# A nanobody against bacterial ribosomal protein uL18

A phenylalanine projected from a loop of uL18, a protein of the bacterial large ribosomal subunit, into the face of a designed nanobody. All structures and outcomes described here were computed, and none was tested experimentally.

Target sequence: MISKVEKKVERDLKRKKRVRKDIFGLPDRPRVSVYKSNKYFYAQAIDDVRGITLSAVSSISKEHGKKLGDTTEDAKVLGKMMAEKLISKGITRIVFDRNFYMYHGVIKAFADTMRENGIQF

Starting nanobody: QVQLVEYGGGSVQAGGYLRLSCVASGSDFDYLNMGWYRQAPGKERELVASIRGGGRTNYADSVKGRFTISRDNAKNTVYLQMNSLKPEDTAVYYCAAMDINDPEQDYWGQGTQVTVSS

Residues are numbered sequentially along each chain, without an antibody numbering scheme. The phenylalanine, target Phe100, lay in a stretch running from Phe96 to Tyr103, and a second target patch comprised Lys21, Asp22 and Ile23. Below, target residues are marked as such, and all others belong to the nanobody. Each candidate was made from, and compared with, the best design so far, called the incumbent.

## 1. p.Arg52Asn and p.Met98Ala

Arg52, in CDR2, formed a salt bridge with target Asp97, hydrogen-bonded to target Asn99 and lay against target Phe100. Met98, in CDR3, rested on target Arg98. Shortening both brought a large predicted loss, with no reliable binding pose. Lost reach and charge may have been responsible, but the substitutions could not be judged separately.

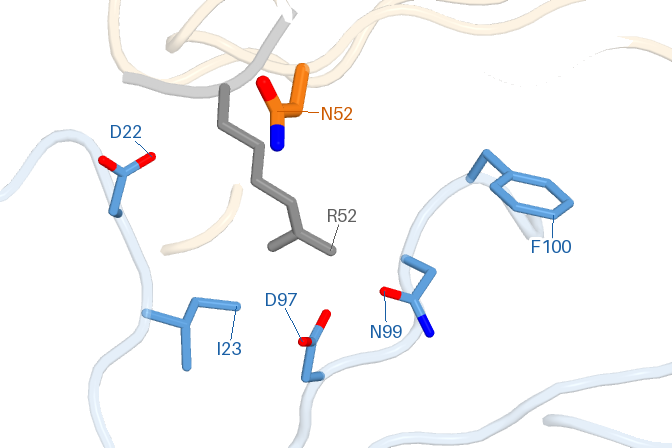
Substitution p.Arg52Asn near target Asp97, Asn99 and Phe100, with the old side chain gray, the new one orange and target residues blue. Only one of the repeated predictions is pictured each time, with dashes for its possible hydrogen bonds; a bond that most other predictions lack is treated as absent in the text.

## 2. p.Gly54Ser

Gly54, in CDR2, hydrogen-bonded through its backbone to target Lys21 and Asp22. Predicted binding was essentially unchanged, and the incumbent stayed. Serine touched and hydrogen-bonded to target Asp22, apparently exchanging one polar arrangement for an equivalent one.

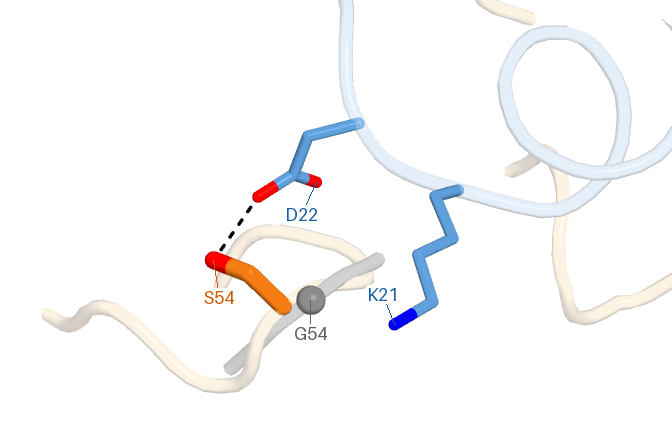
Substitution p.Gly54Ser beside target Lys21 and Asp22.

## 3. p.Gly53Ser

The neighboring Gly53 only grazed target Lys21 and Asp22. The predicted effect was neutral, and serine was not kept. It added a hydrogen bond to the backbone of target Lys21, perhaps worth little more than the bonds to water it would replace.

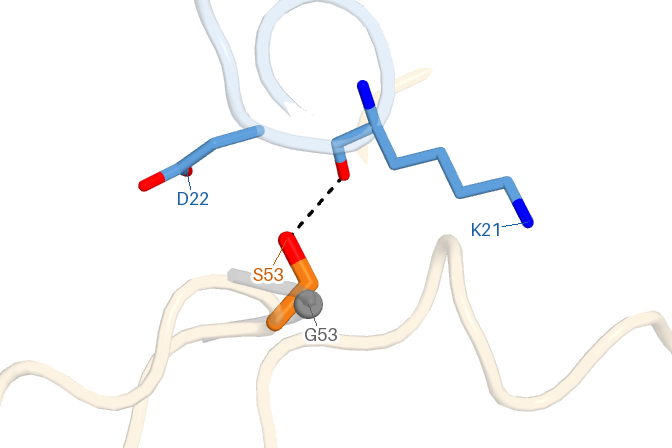
Substitution p.Gly53Ser beside target Lys21 and Asp22.

## 4. p.Ser50Met and p.Pro103Asp

Ser50, in CDR2, sat against target Phe100, while Pro103, in CDR3, made a backbone hydrogen bond to target Arg98. This candidate was a far poorer predicted binder and found no dependable pose. Methionine may have crowded the aromatic ring, or aspartate may have brought charge to a partly nonpolar surface.

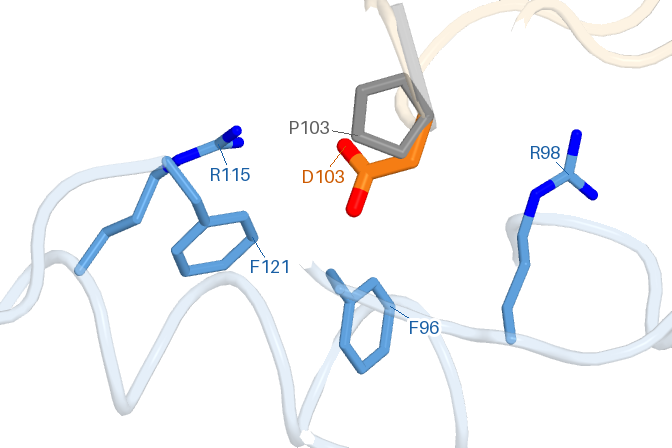
Substitution p.Pro103Asp, overlaid on the incumbent's pose, near target Phe96, Arg98, Arg115 and Phe121.

## 5. p.Asp28Asn and p.Pro103Val

Asp28, in CDR1, had no stable contact with the target, and Pro103 offered its backbone bond to target Arg98. The pair gave a predicted gain and became the incumbent. Val103 kept that bond and packed against target Phe96 and Phe121, while Asp106 gained contact with target Met102. Asn28 remained out of contact, so valine's nonpolar packing was the likelier cause, although it was not tested alone.

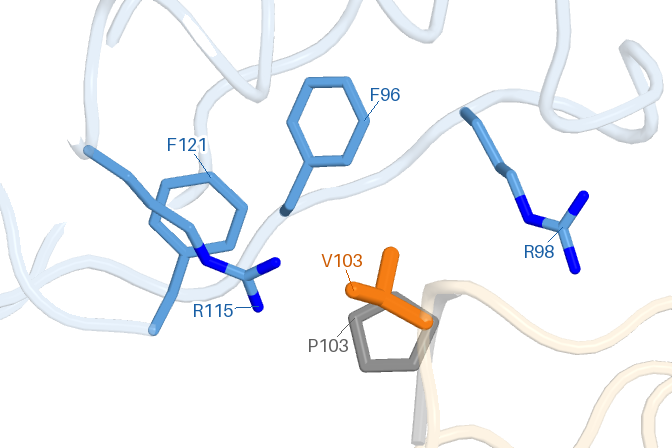
Substitution p.Pro103Val near target Phe96, Arg98 and Phe121.

## 6. p.Asn33Met and p.Arg52Trp

Asn33, in CDR1, touched target Phe100. Arg52 lay against target Asp22 and Phe100 and bonded to target Asp97 and Asn99. The candidate was predicted to bind worse. Met33 still touched target Phe100, and Trp52 covered target Asp22, Ile23 and Asp97, but the salt bridge and hydrogen bond disappeared. Aromatic bulk was probably a poor replacement for positive charge beside an aspartate.

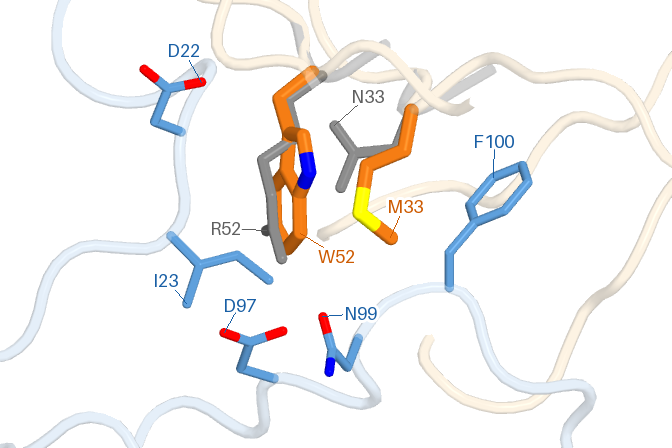
Substitutions p.Arg52Trp and p.Asn33Met near target Asp22, Ile23, Asp97 and Phe100.

## 7. p.Met98Tyr

Met98 lay against target Arg98 and Phe100. With tyrosine, the design was expected to be a stronger binder, and it became the incumbent. Tyr98 preserved both contacts and added a hydrogen bond to the backbone of target Asn99. A ring that could both pack and bond seemed to suit this loop. That evidently outweighed changes elsewhere, including loss of a salt bridge from Asp30 to target Lys21 and the approach of Arg56 to the like-charged target Arg31.

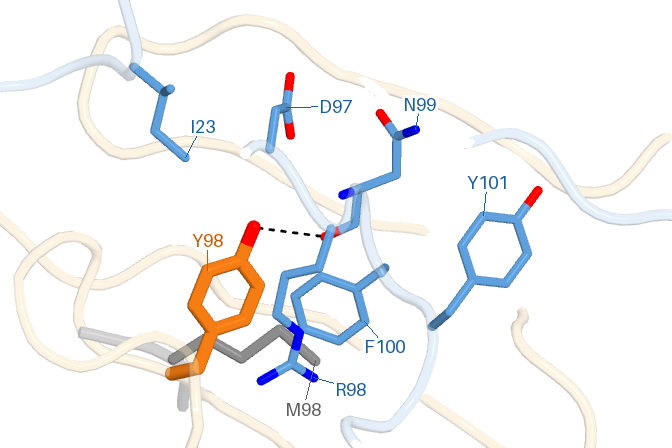
Substitution p.Met98Tyr beside target Arg98, Asn99 and Phe100.

## 8. p.Gly53Ser

Gly53, still only brushing target Lys21 and Asp22, was replaced in the new background. There was no appreciable predicted change, and glycine stayed. Serine again bonded to the backbone of target Lys21, and Tyr31 gained contact with that lysine. The contacts did not explain why no benefit followed.

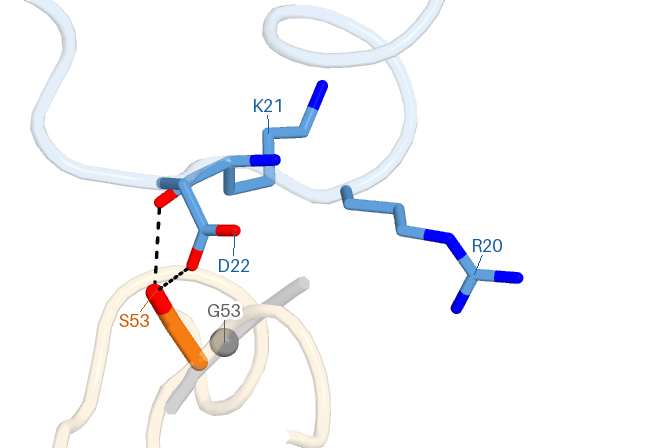
Substitution p.Gly53Ser near target Arg20, Lys21 and Asp22.

## 9. p.Ser50Thr and p.Arg52Leu

Ser50 touched target Phe100, and Arg52 held target Asp97 and Asn99. The predicted effect was negative. Thr50 maintained the aromatic contact, but Leu52 had no lasting partner, and Gly54 lost its bond to target Asp22. As with tryptophan, removing arginine's polar interactions was the probable cost.

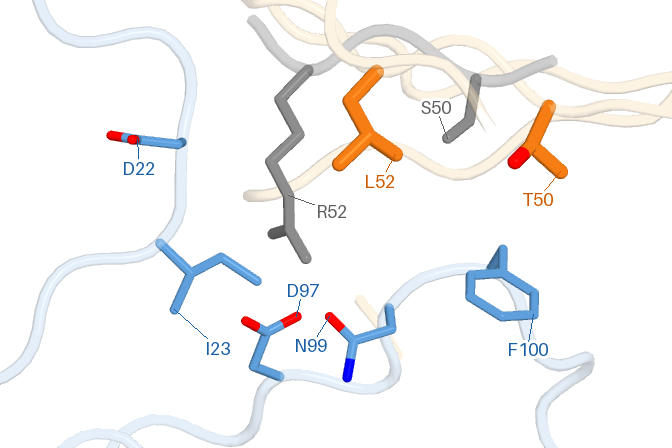
Substitutions p.Arg52Leu and p.Ser50Thr near target Asp97, Asn99 and Phe100.

## 10. p.Ala97Leu and p.Gln105Val

Within CDR3, Ala97 made no consistent target contact and Gln105 only skimmed target Arg98. A large predicted loss followed, and no credible pose emerged. The old contacts did not account for this, though either substitution might have disturbed the shape of CDR3.

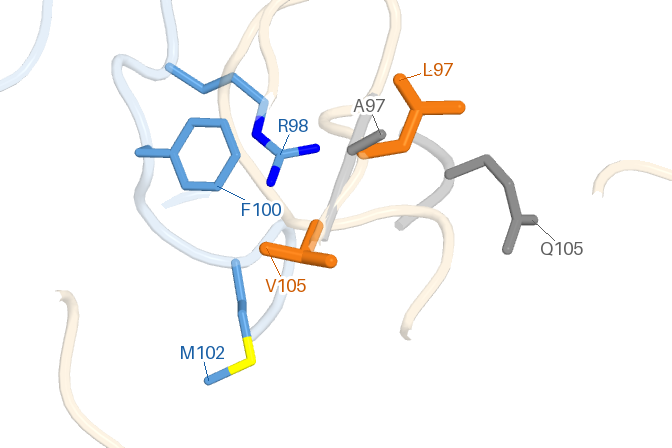
Substitutions p.Ala97Leu and p.Gln105Val, overlaid on the incumbent's pose, near target Arg98, Phe100 and Met102.

## 11. p.Tyr98Met and p.Val103Pro

Tyr98 packed against target Arg98 and Phe100 and bonded to the backbone of target Asn99. Val103 both touched and backbone-bonded to target Arg98. With the starting residues restored, the design was expected to be a much weaker binder. Met98 retained only the target Arg98 contact, and Pro103 only the backbone bond. Asn28 was still present, which supported the inference that the earlier gains came from CDR3.

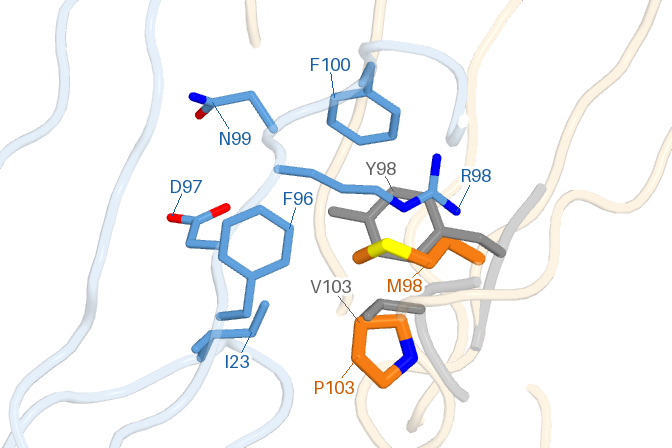
Substitutions p.Tyr98Met and p.Val103Pro near target Phe96, Arg98, Asn99 and Phe100.

## 12. p.Gly54Ser

Gly54 now made a backbone hydrogen bond to target Asp22. The candidate was a comparable predicted binder and was not retained. Serine bonded to the same aspartate, again suggesting an even exchange. Arg56 no longer lay close to target Arg31, without evident benefit.

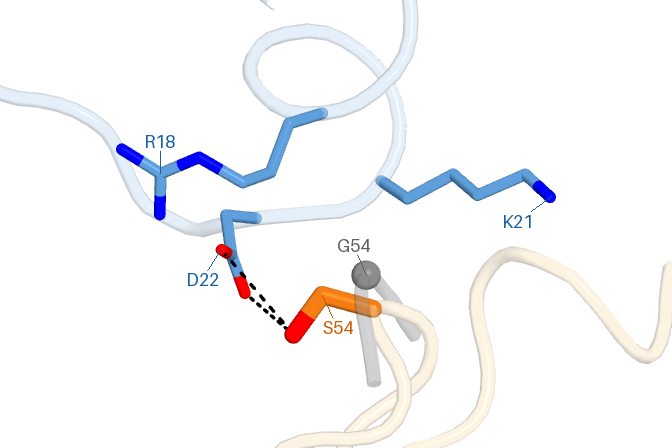
Substitution p.Gly54Ser near target Arg18, Lys21 and Asp22.

## 13. p.Ser50Gly and p.Gly54Arg

Ser50 rested against target Phe100, and Gly54 bonded to target Asp22. The predicted effect was positive, making this candidate the incumbent. Gly50 scarcely reached target Phe100, but Asn58 now packed against it, and Arg54 lay along target Lys21 and Asp22. More room for the ring, broader coverage of the second patch, or both may have helped. No salt bridge was seen for Arg54.

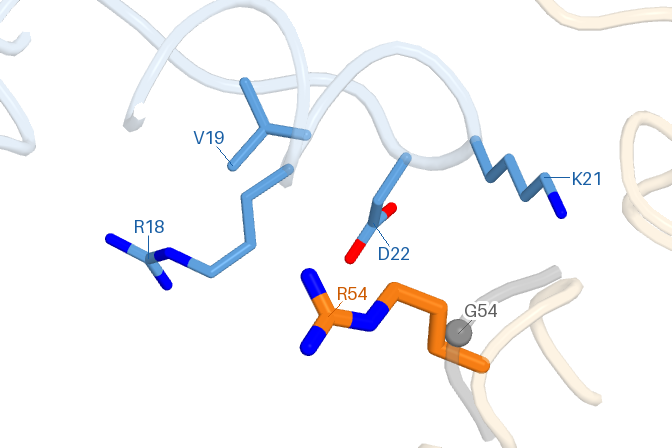
Substitution p.Gly54Arg near target Arg18, Lys21 and Asp22.

## 14. p.Asp30Leu and p.Tyr31Arg

In CDR1, Asp30 formed a salt bridge with target Lys21, and Tyr31 leaned on the same lysine. Predicted binding stayed about level, so the incumbent remained. Leu30 made only glancing contact with target Lys21, as did Arg31 with target Arg20. The original interactions therefore seemed to contribute little.

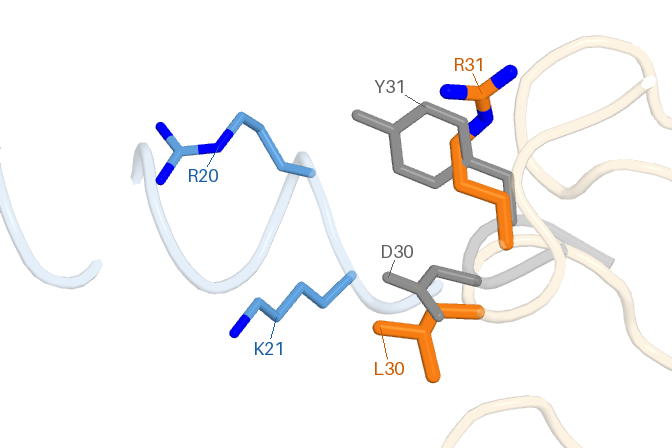
Substitutions p.Tyr31Arg and p.Asp30Leu near target Arg20 and Lys21.

## 15. p.Ile100Phe and p.Asp106Met

In CDR3, Ile100 covered target Lys21, Asp22 and Ile23, while Asp106 formed a salt bridge with target Arg98 and bonded to the backbone of target Tyr103. The result was a predicted loss. The new phenylalanine extended the packing to target Arg20, but Met106 lost both polar interactions, and Tyr98 lost its bond to target Asn99. A weakened hold on the central loop probably outweighed the additional contacts.

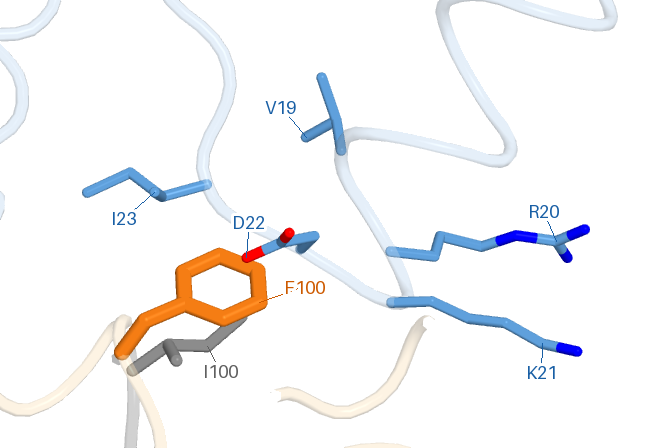
Substitution p.Ile100Phe beside target Arg20, Lys21, Asp22 and Ile23.

## 16. p.Gly50Lys and p.Tyr98Phe

Gly50 lay just within reach of target Phe100, and Tyr98 touched target Arg98 and bonded to the backbone of target Asn99. The candidate was predicted to bind far worse and had no trustworthy pose. Lysine may have obstructed the space for target Phe100, and phenylalanine lacked tyrosine's hydroxyl. Methionine at position 98 had retained a pose without that group, casting more suspicion on lysine.

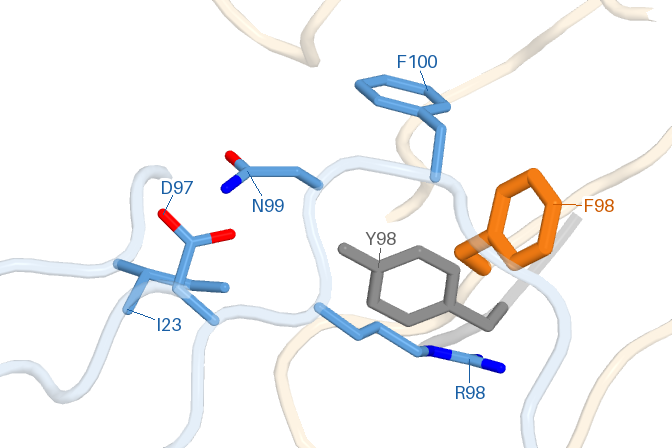
Substitution p.Tyr98Phe beside target Arg98, Asn99 and Phe100.

## The resulting design

Candidate 13 was the best overall, carrying p.Asp28Asn, p.Ser50Gly, p.Gly54Arg, p.Met98Tyr and p.Pro103Val. It was a far better predicted binder than the starting nanobody, with a confidently modelled interface.

Final sequence: QVQLVEYGGGSVQAGGYLRLSCVASGSNFDYLNMGWYRQAPGKERELVAGIRGRGRTNYADSVKGRFTISRDNAKNTVYLQMNSLKPEDTAVYYCAAYDINDVEQDYWGQGTQVTVSS

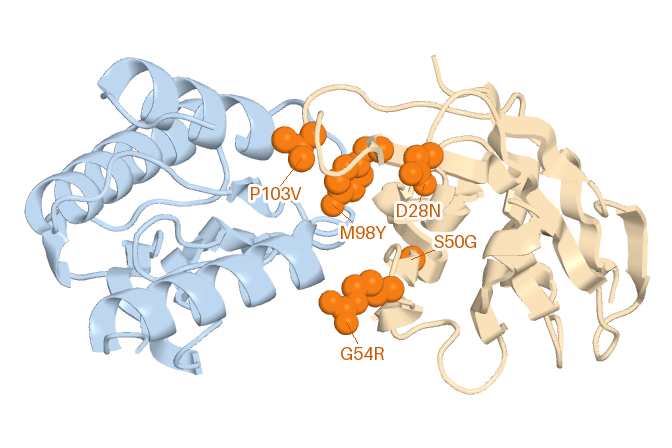
The whole final complex, with the target pale blue, the nanobody pale orange and side chains differing from the start shown as orange spheres.

## What the target asked of a binder

The predictions favored a close hold on the target's central loop. Leu47, Arg52 and Asn58 surrounded target Phe100, and Tyr37 bonded to its backbone. Arg52 supplied a long, positive side chain for target Asp97 and Asn99, and Tyr98 combined aromatic packing with a hydrogen bond. The small, nonpolar Val103 fitted against target Phe96 and Arg98. The acidic Asp106 and Glu104 paired with target Arg98 and Arg115, respectively, and Trp108 rested on target Met102.

At the second patch, the best design placed the long Arg54 and the hydrophobic Ile100. Serine at position 53 or 54 and the paired changes at 30 and 31 made little predicted difference.

The predictions argued against replacing Arg52 or Asp106, putting a long side chain at position 50 or aspartate at 103, and altering Ala97 and Gln105 together. Each of these warnings rested on paired substitutions, so individual blame remained an inference.